# Antibody side chains against a bacterial DUF2190 protein

The target is a bacterial protein containing a DUF2190 domain. Its binding site spans strands and loops, combining alanines and branched hydrophobic residues with polar and acidic side chains.

Target sequence: MSTTLKNISVYNPGQDITGEAGGSITARTFLKINGNRTGGGNINVVTATAAGRVCGVAANDAASGELVTIARGNSRVVKVTTAGIVVAGAEVEVGSAGKAVTLDAGVAVGYAITGAASGADAEISLY

Starting antibody Fv: VH: EVQLVQSGAEVKKPGSSVKVSCKASGGSLDYVRISWVRQAPGQGLEWMGAILITNGNTNYAQKFQGRVTITADESTSTAYMELSSLRSEDTAVYYCARRDHDTKSLPYWGQGTLVTVSS VL: NFMLTQPHSVSESPGKTVTISCTRSSGDIRLFRLQWYQQRPGSAPTTVIYEFNKRPSGVPDRFSGSIDSSSNSASLTISGLKTEDEADYYCQSFDYSTRTHVFGGGTKLTVL

Backbone model:
């Protein structure tokens, strides 16, 4: 006798997933995991911290407790608001308020397909 | 409100090492990126390296690779720069500067630490 | 890798306008953030311009920054020169390939 355990994908590659905001979230900013799933079964997310890891990019604005669509997936290109000038081809990390800045000593989370002036959106290919 | 306070002046012999401290306070402490910049007498500014205090990641200018070691103590928000195998050409004022994460500028500077290397 | 080249010195009379250049040796200057620092004798540098043309709070609007893409250079312009503007001025840019900060050689401004 034996039991075979199969590891089944929880989410498909490149699929948007639903999160629940743990605080105020602005569309086109990076998100991070904020703990275990909420009581409603949603992924618990907040705006990503500077230089930190991310789980994806917010597709919509959300107040605390509201649902947010998380755009994620390696090589997926999404718009992200920049906190400073971002040059096409440059790697990025999380800056202030979950916005993209040029990579320095933080975690690289993607690279710019298109650049943007500070405060505008850049097209970021996610890692 | 952001302040950087450096350790005092030092006189060293050639071949020895020096360790300069830089304590950061004020502003947000979630991201404290400290750069070290030196200035020899009558000369320009020369970037040596930097550390992100919160994760310990360092980067060094090629000229100083192998001679400079930058470390940090996150609990006190203090960065340290150690320069080894000192030569008379290393006589300079050593500054720490705190980087603005978003703009990549260096808006906040320590008072400077004079290191004199003489026999 | 790139270098930032500045004139060694410039001078101008009080009330006049001076421009200090900073030429980038390789790569399009428009693509890489550039800062200007003022350093008075015996003091640490302070920022007068960041991101090409932005002023920090407290910097007078007579300090301005610009770019000339044809010469691949940036300029710091100080109008209405005052004697207190006499200082060394450095440009600086970030090298994304090595993740280092590059300074220009500095320009001594004399106000006569």
């Amino acid at each position: 006798m034996s039991t075979t355990l199969k590891n089944i994908s929880v989410y498909n590659p490149g699929q948007d997933i639903t999160g629940e905001a743990g605080g105020s979230i602005t569309a086109r900013t990076f998100l991070k995991i904020n703990g275990n799933r909420t009581g409603g079964g949603n992924i618990n997310v907040v705006t990503a911290t500077a230089a930190g890891r991310v789980c994806g990019v917010a597709a919509n604005d959300a107040a605390s407790g509201e649902l947010v669509t998380i755009a994620r997936g390696n090589s997926r290109v999404v718009k992200v608001t920049t906190a400073g000038i971002v040059v096409a081809g440059a790697e990025v990390e999380v800056g202030s308020a979950g916005k993209a800045v040029t990579l320095d000593a933080g975690v690289a989370v993607g690279y710019a397909i298109t650049g943007a002036a500070s405060g505008a959106d850049a097209e970021i290919s996610l890692y | 409100e952001v302040q950087l306070v450096q350790s005092g002046a030092e006189v060293k012999k050639p071949g020895s090492s020096v360790k300069v401290s830089c304590k950061a306070s004020g502003g947000s402490l979630d991201y404290v990126r400290i750069s070290w910049v030196r200035q020899a007498p009558g000369q320009g500014l020369e970037w040596m390296g930097a550390i992100l205090i919160t994760n310990g990641n360092t980067n060094y200018a090629q000229k100083f690779q192998g001679r400079v070691t930058i470390t940090a103590d996150e609990s006190t928000s203090t960065a340290y720069m150690e320069l080894s195998s000192l030569r008379s050409e290393d006589t300079a004022v050593y500054y720490c500067a705190r980087r603005d994460h978003d703009t990549k500028s260096l808006p906040y500077w320590g008072q400077g630490t004079l290191v004199t290397v003489s026999s | 890798n790139f270098m930032l080249t500045q004139p060694h010195s410039v001078s101008e009379s009080p009330g006049k306008t001076v421009t200090i250049s900073c030429t980038r040796s390789s790569g399009d200057i428009r693509l890489f953030r550039l800062q200007w620092y003022q350093q008075r004798p015996g003091s640490a540098p302070t920022t007068v311009i960041y991101e090409f043309n932005k002023r920090p709070s407290g910097v007078p609007d007579r300090f301005s920054g610009s770019i000339d893409s044809s010469s691949n250079s940036a300029s710091l312009t100080i109008s209405g020169l005052k004697t207190e503007d006499e200082a060394d001025y450095y440009c600086q840019s970030f090298d994304y390939s090595t993740r280092t900060h590059v300074f220009g050689g500095g320009t001594k401004l004399t106000v006569l």

All structures and binding effects here come from computation, not experiment. Numbering runs sequentially along each chain, and antibody residues are marked heavy or light. Each trial is made on, and compared with, the best design so far.

## Around target A105 and I85

Does heavy L52V/light R99K improve binding, or is it a liability? Heavy L52 rests against target A105, while light R99 touches target L103 and hydrogen-bonds to the D104 backbone. The pair is a predicted liability and is dropped. No reliable pose emerges. Both side chains are shorter and may lose their reach, but neither can be singled out.

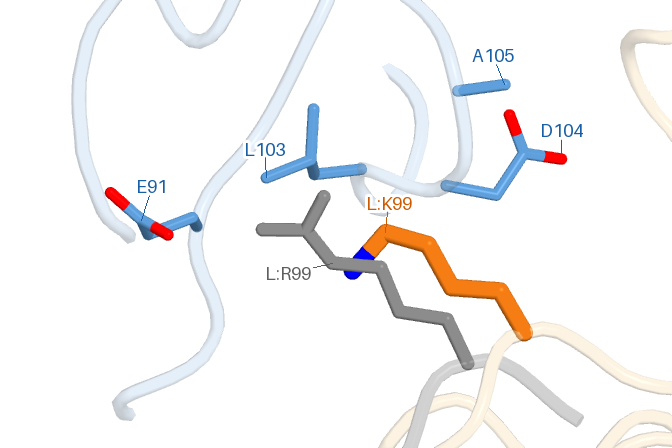
Light R99K near target L103 and D104, with the old side chain gray, the new one orange and target residues blue. These views use one predicted model apiece and draw its polar contacts as dashes; the description keeps to bonds found in a majority of the models.

Is light R33Y, replacing an arginine that lies against target I85, a neutral change? No, it is predicted to be beneficial, and it is kept. The tyrosine meets the same isoleucine, which probably prefers an uncharged neighbor.

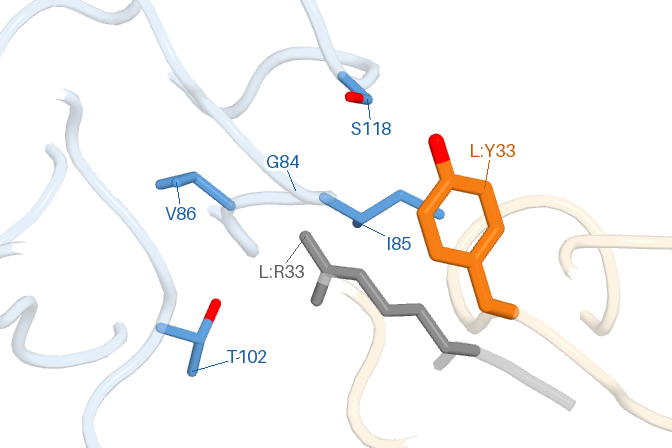
Light R33Y beside target I85 and S118.

## Around target T102 and I85

With heavy K104Q, would the complex be more or less stable? The lysine touches target T102 and hydrogen-bonds to its backbone. The modelled complex is about equally stable, so lysine stays. Glutamine only grazes T102, while heavy D102 gains packing against target S96, perhaps compensating.

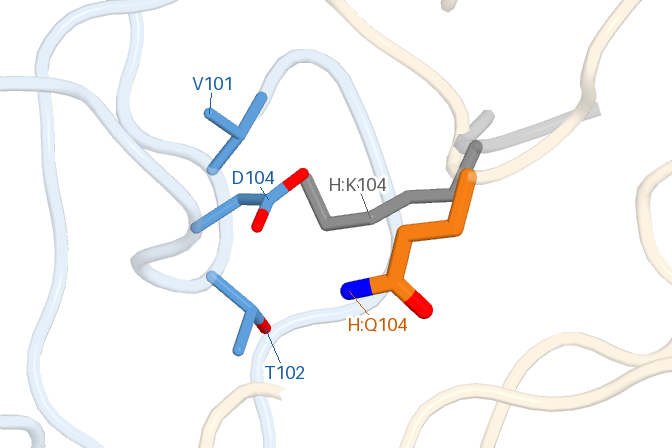
Heavy K104Q near target V101, T102 and D104.

Would light F52W be worth keeping, where phenylalanine just brushes target I85? Not especially: predicted binding barely changes, and it is left out. Tryptophan sits more fully against I85, apparently to little benefit.

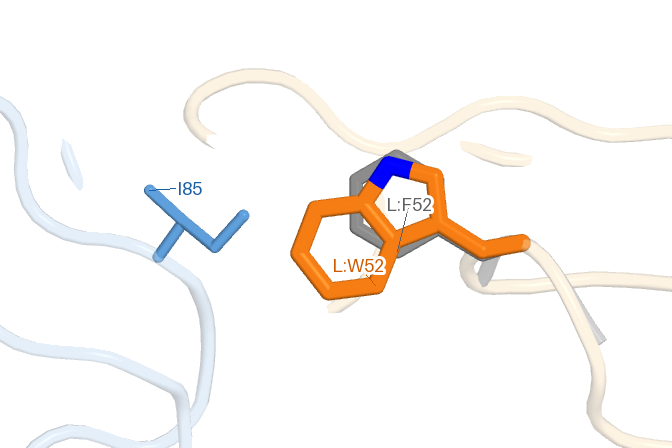
Light F52W beside target I85.

## The neighborhood of target D104

Does light Y33H/F94R help binding or hinder it? The tyrosine contacts target I85, and the phenylalanine target D104. It hinders predicted binding and is set aside. Histidine still meets I85 and arginine forms a salt bridge with D104, but packing is lost between heavy R99 and D104, and between light F32 and target V87. The new bridge may not repay those losses.

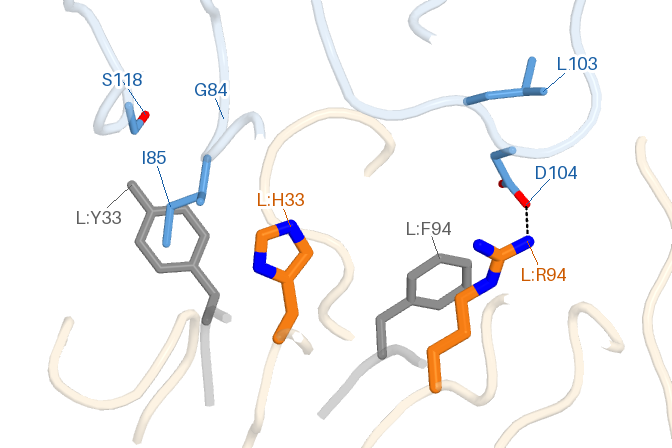
Light Y33H/F94R with target I85 and D104.

Is heavy R33E/R99W neutral for binding? Both arginines form salt bridges with target D104, and heavy R33 also touches target A105. No, it is predicted to be highly detrimental and is discarded. The pose is uncertain, but removing both positive charges and adding an acid near D104 plausibly turns attraction into repulsion.

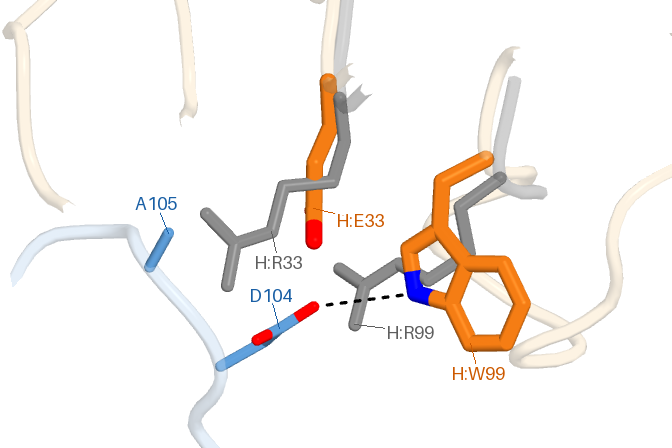
Heavy R33E/R99W near target D104 and A105.

## Target A50, A51 and the adjoining strands

Would heavy Y31F make the complex more or less stable? The tyrosine covers target A50 and A51. The prediction is much less stable, so tyrosine stays. No dependable pose results. Only a hydroxyl is removed, which suggests that it matters, though the contacts do not show why.

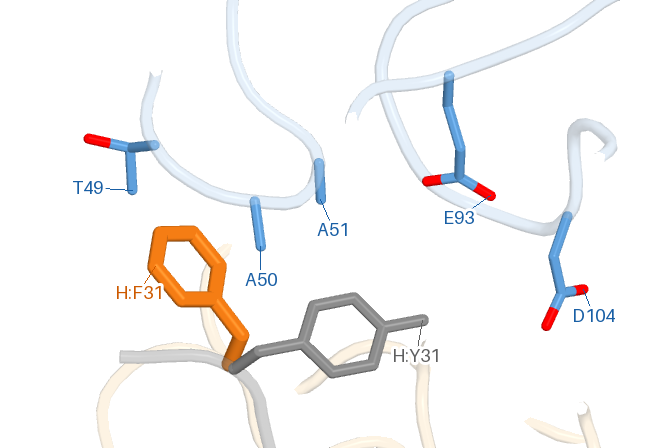
Heavy Y31F near target A50, A51 and E93.

Would heavy H101I/K104H be worth adopting? Heavy H101 touches target A50, A51, E93, G95 and V101, hydrogen-bonding to E93, while heavy K104 bonds to the target T102 backbone. Yes, predicted binding improves greatly, and both are carried forward. Isoleucine lies against target A50 and S96, the new histidine skims target T102 and D104, and heavy D102 gains packing on S96. A nonpolar residue may be cheaper to bury at heavy 101, although the two replacements are not tested separately.

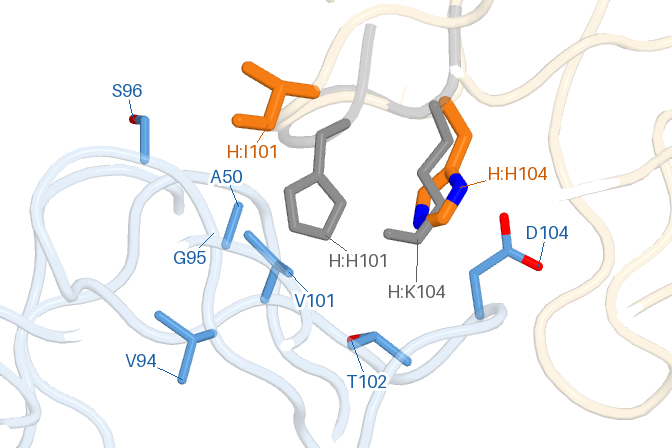
Heavy H101I/K104H with target A50, S96, T102 and D104.

Is heavy Y31F/D102G an improvement or a liability? The tyrosine meets target A50 and A51. The aspartate touches target A83 and S96, hydrogen-bonding to the serine's side chain and backbone. The pair is a severe predicted liability and is dropped, with no trustworthy pose. Glycine cannot make those side-chain bonds, but heavy Y31F was already damaging alone.

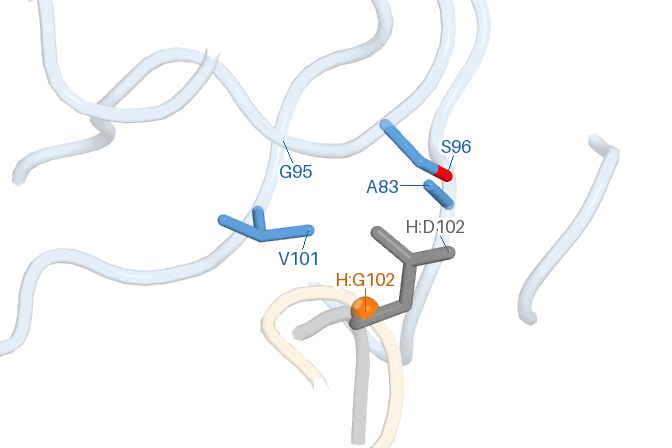
Heavy D102G near target A83, S96 and V101.

## The loop bearing target A83 and I85

Is light Y33P neutral, given that the tyrosine contacts target I85 and S118? No, it benefits computed binding and is kept. Proline holds on to I85, and light E51 gains packing there and a hydrogen bond to its backbone. Heavy D102 reaches target V101, while light F32 leaves target V87. The compact proline may let its neighbors approach.

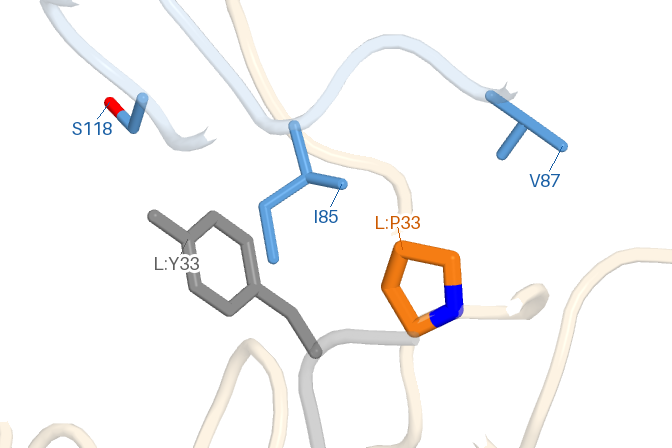
Light Y33P with target I85, V87 and S118.

With heavy N59P/D102E, does stability rise or fall? The asparagine has no lasting target contact, whereas the aspartate sits against target A83, S96 and V101 and bonds to S96. Predicted stability falls sharply, and neither is kept. No pose is reliable. Glutamate may be too long for the serine bonds, or proline may distort the antibody backbone.

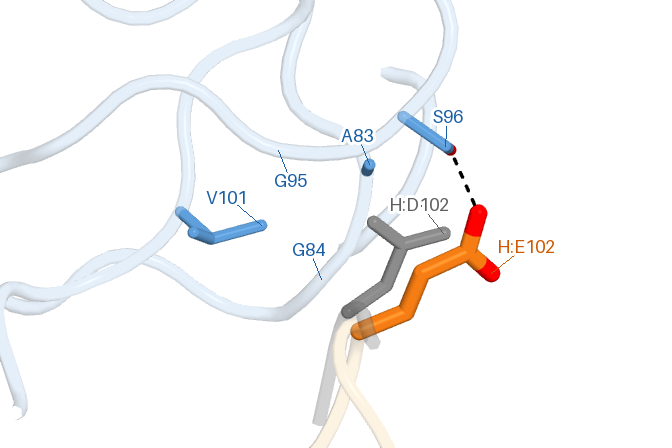
Heavy D102E near target A83, S96 and V101.

## Between target E93 and D104

Would heavy R99G/H104K be worth keeping? The arginine forms a salt bridge with target D104, and the histidine lightly touches target T102, L103 and D104. Yes, predicted binding improves, and both enter the best design so far. Glycine makes no steady contact, while the restored lysine pairs with target E93 and bonds to the T102 backbone.

Heavy I101 trades target S96 for A51, E93 and G95. Heavy Y31 loses target A50, and light E51 loses its bond to target I85. Removing the arginine may let the loop resettle while heavy R33 still serves D104.

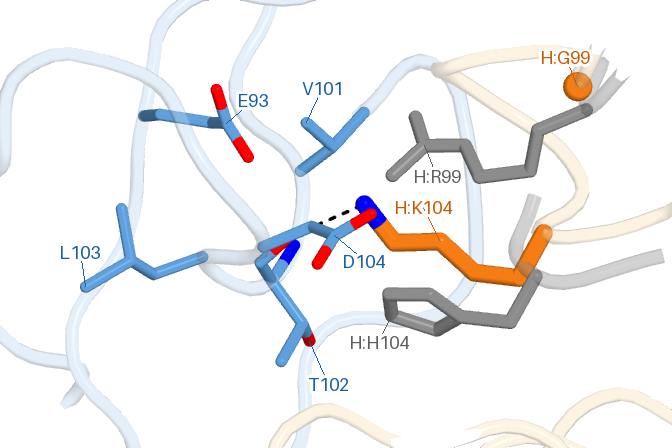
Heavy R99G/H104K with target E93, T102 and D104.

Does heavy Y31M/N59Q aid binding or harm it? The tyrosine rests on target A51, and the asparagine grazes target D104. It greatly harms predicted binding and is discarded. Methionine meets target A50 instead, and glutamine has no stable contact. Target E93 loses its salt bridge to heavy K104 and gains one to heavy R33. Given heavy Y31F, losing tyrosine is the likelier cause.

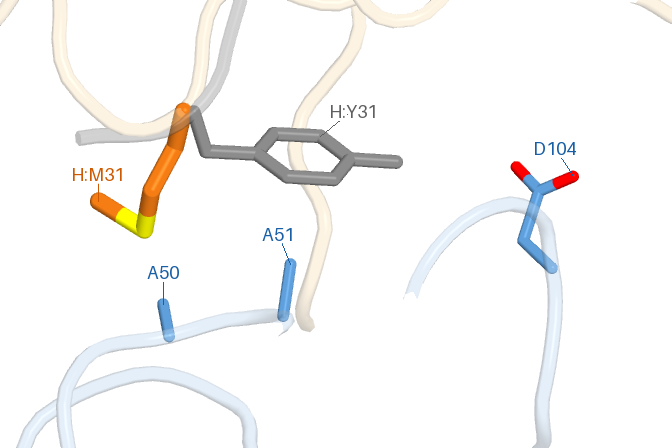
Heavy Y31M near target A50 and A51.

Is heavy R33A/G99L a neutral change? The arginine pairs with target D104 and touches A105, while the glycine has no steady partner. No, it is predicted to be detrimental and is dropped. Alanine loses contact and leucine scarcely reaches D104. Heavy I101 gains target V101 but leaves A50, A51 and E93. Stripping D104 of its remaining salt bridge probably contributes.

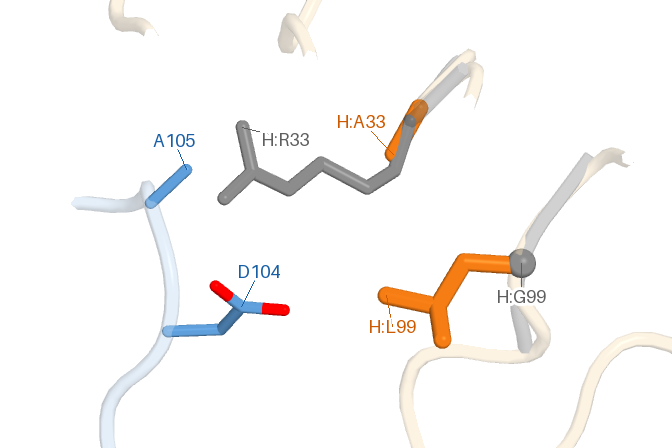
Heavy R33A/G99L near target D104 and A105.

## The loops at target A105 and V87

Would heavy L52W, replacing the leucine against target A105, make the complex more or less stable? It is modelled as less stable, so leucine stays. Tryptophan spreads over target A51, A105 and G106, and heavy R33 adds packing on target D104. These gains do not explain the decline, though the bulky ring may fit awkwardly.

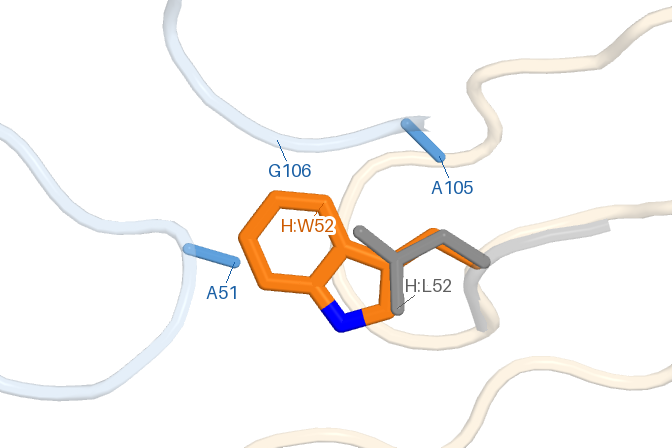
Heavy L52W with target A51, A105 and G106.

Is light L31V/F32G worth adopting? The leucine skims target I85 and V87, and the phenylalanine leans on V87. Not especially: expected binding hardly moves, and it is left out. Valine keeps the faint contacts and glycine only brushes I85. Heavy I101 and K104 lose their hold on target E93, and K104 its packing on target T102. Why this costs so little is unclear.

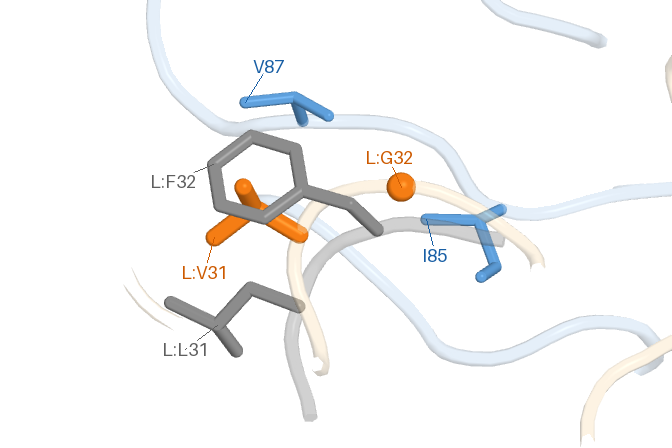
Light L31V/F32G near target I85 and V87.

Does heavy L52F/light Y96W improve binding, or is it a liability? The leucine touches target A105, and the tyrosine target V87, A90 and T102. It is a predicted liability and is not kept. Phenylalanine adds target A51 and tryptophan adds target G89, but light F32 loses V87. As with heavy L52W, extra bulk may spoil the fit.

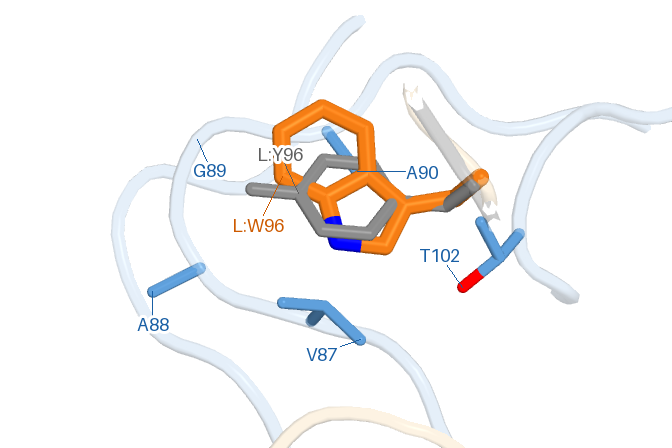
Light Y96W with target V87, G89, A90 and T102.

## The whole interface

The best design overall comes from the heavy R99G/H104K trial. It differs from the start by heavy R99G/H101I and light R33P, and is predicted to bind far better.

Final sequence: VH: EVQLVQSGAEVKKPGSSVKVSCKASGGSLDYVRISWVRQAPGQGLEWMGAILITNGNTNYAQKFQGRVTITADESTSTAYMELSSLRSEDTAVYYCARGDIDTKSLPYWGQGTLVTVSS VL: NFMLTQPHSVSESPGKTVTISCTRSSGDIRLFPLQWYQQRPGSAPTTVIYEFNKRPSGVPDRFSGSIDSSSNSASLTISGLKTEDEADYYCQSFDYSTRTHVFGGGTKLTVL

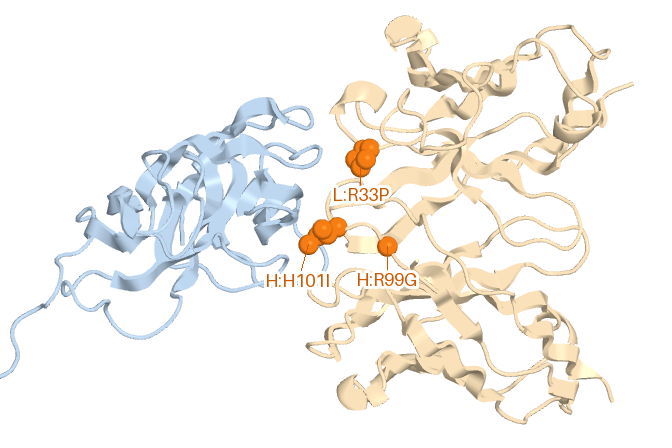
The final complex, with the target pale blue, the antibody pale orange and side chains that differ from the start as orange spheres.

The predictions favor a positive partner for each of two target acids: heavy R33 for D104 and, less critically, heavy K104 for E93. Further arginines around D104 appear unnecessary, and glycine serves at heavy 99. Heavy D102 supplies a short acidic side chain for target S96, while heavy N55, heavy N57 and light R99 hydrogen-bond to the target backbone at D104 and A105.

On the nonpolar surfaces, the predictions favor tyrosine at heavy 31 and isoleucine at heavy 101 by target A50 and A51, leucine at heavy 52 on target A105, and an uncharged residue, preferably proline, at light 33 on target I85. They argue against replacing heavy Y31 or putting aromatic bulk at heavy 52. On the evidence of paired replacements only, they also disfavor disturbing heavy R33 or D102.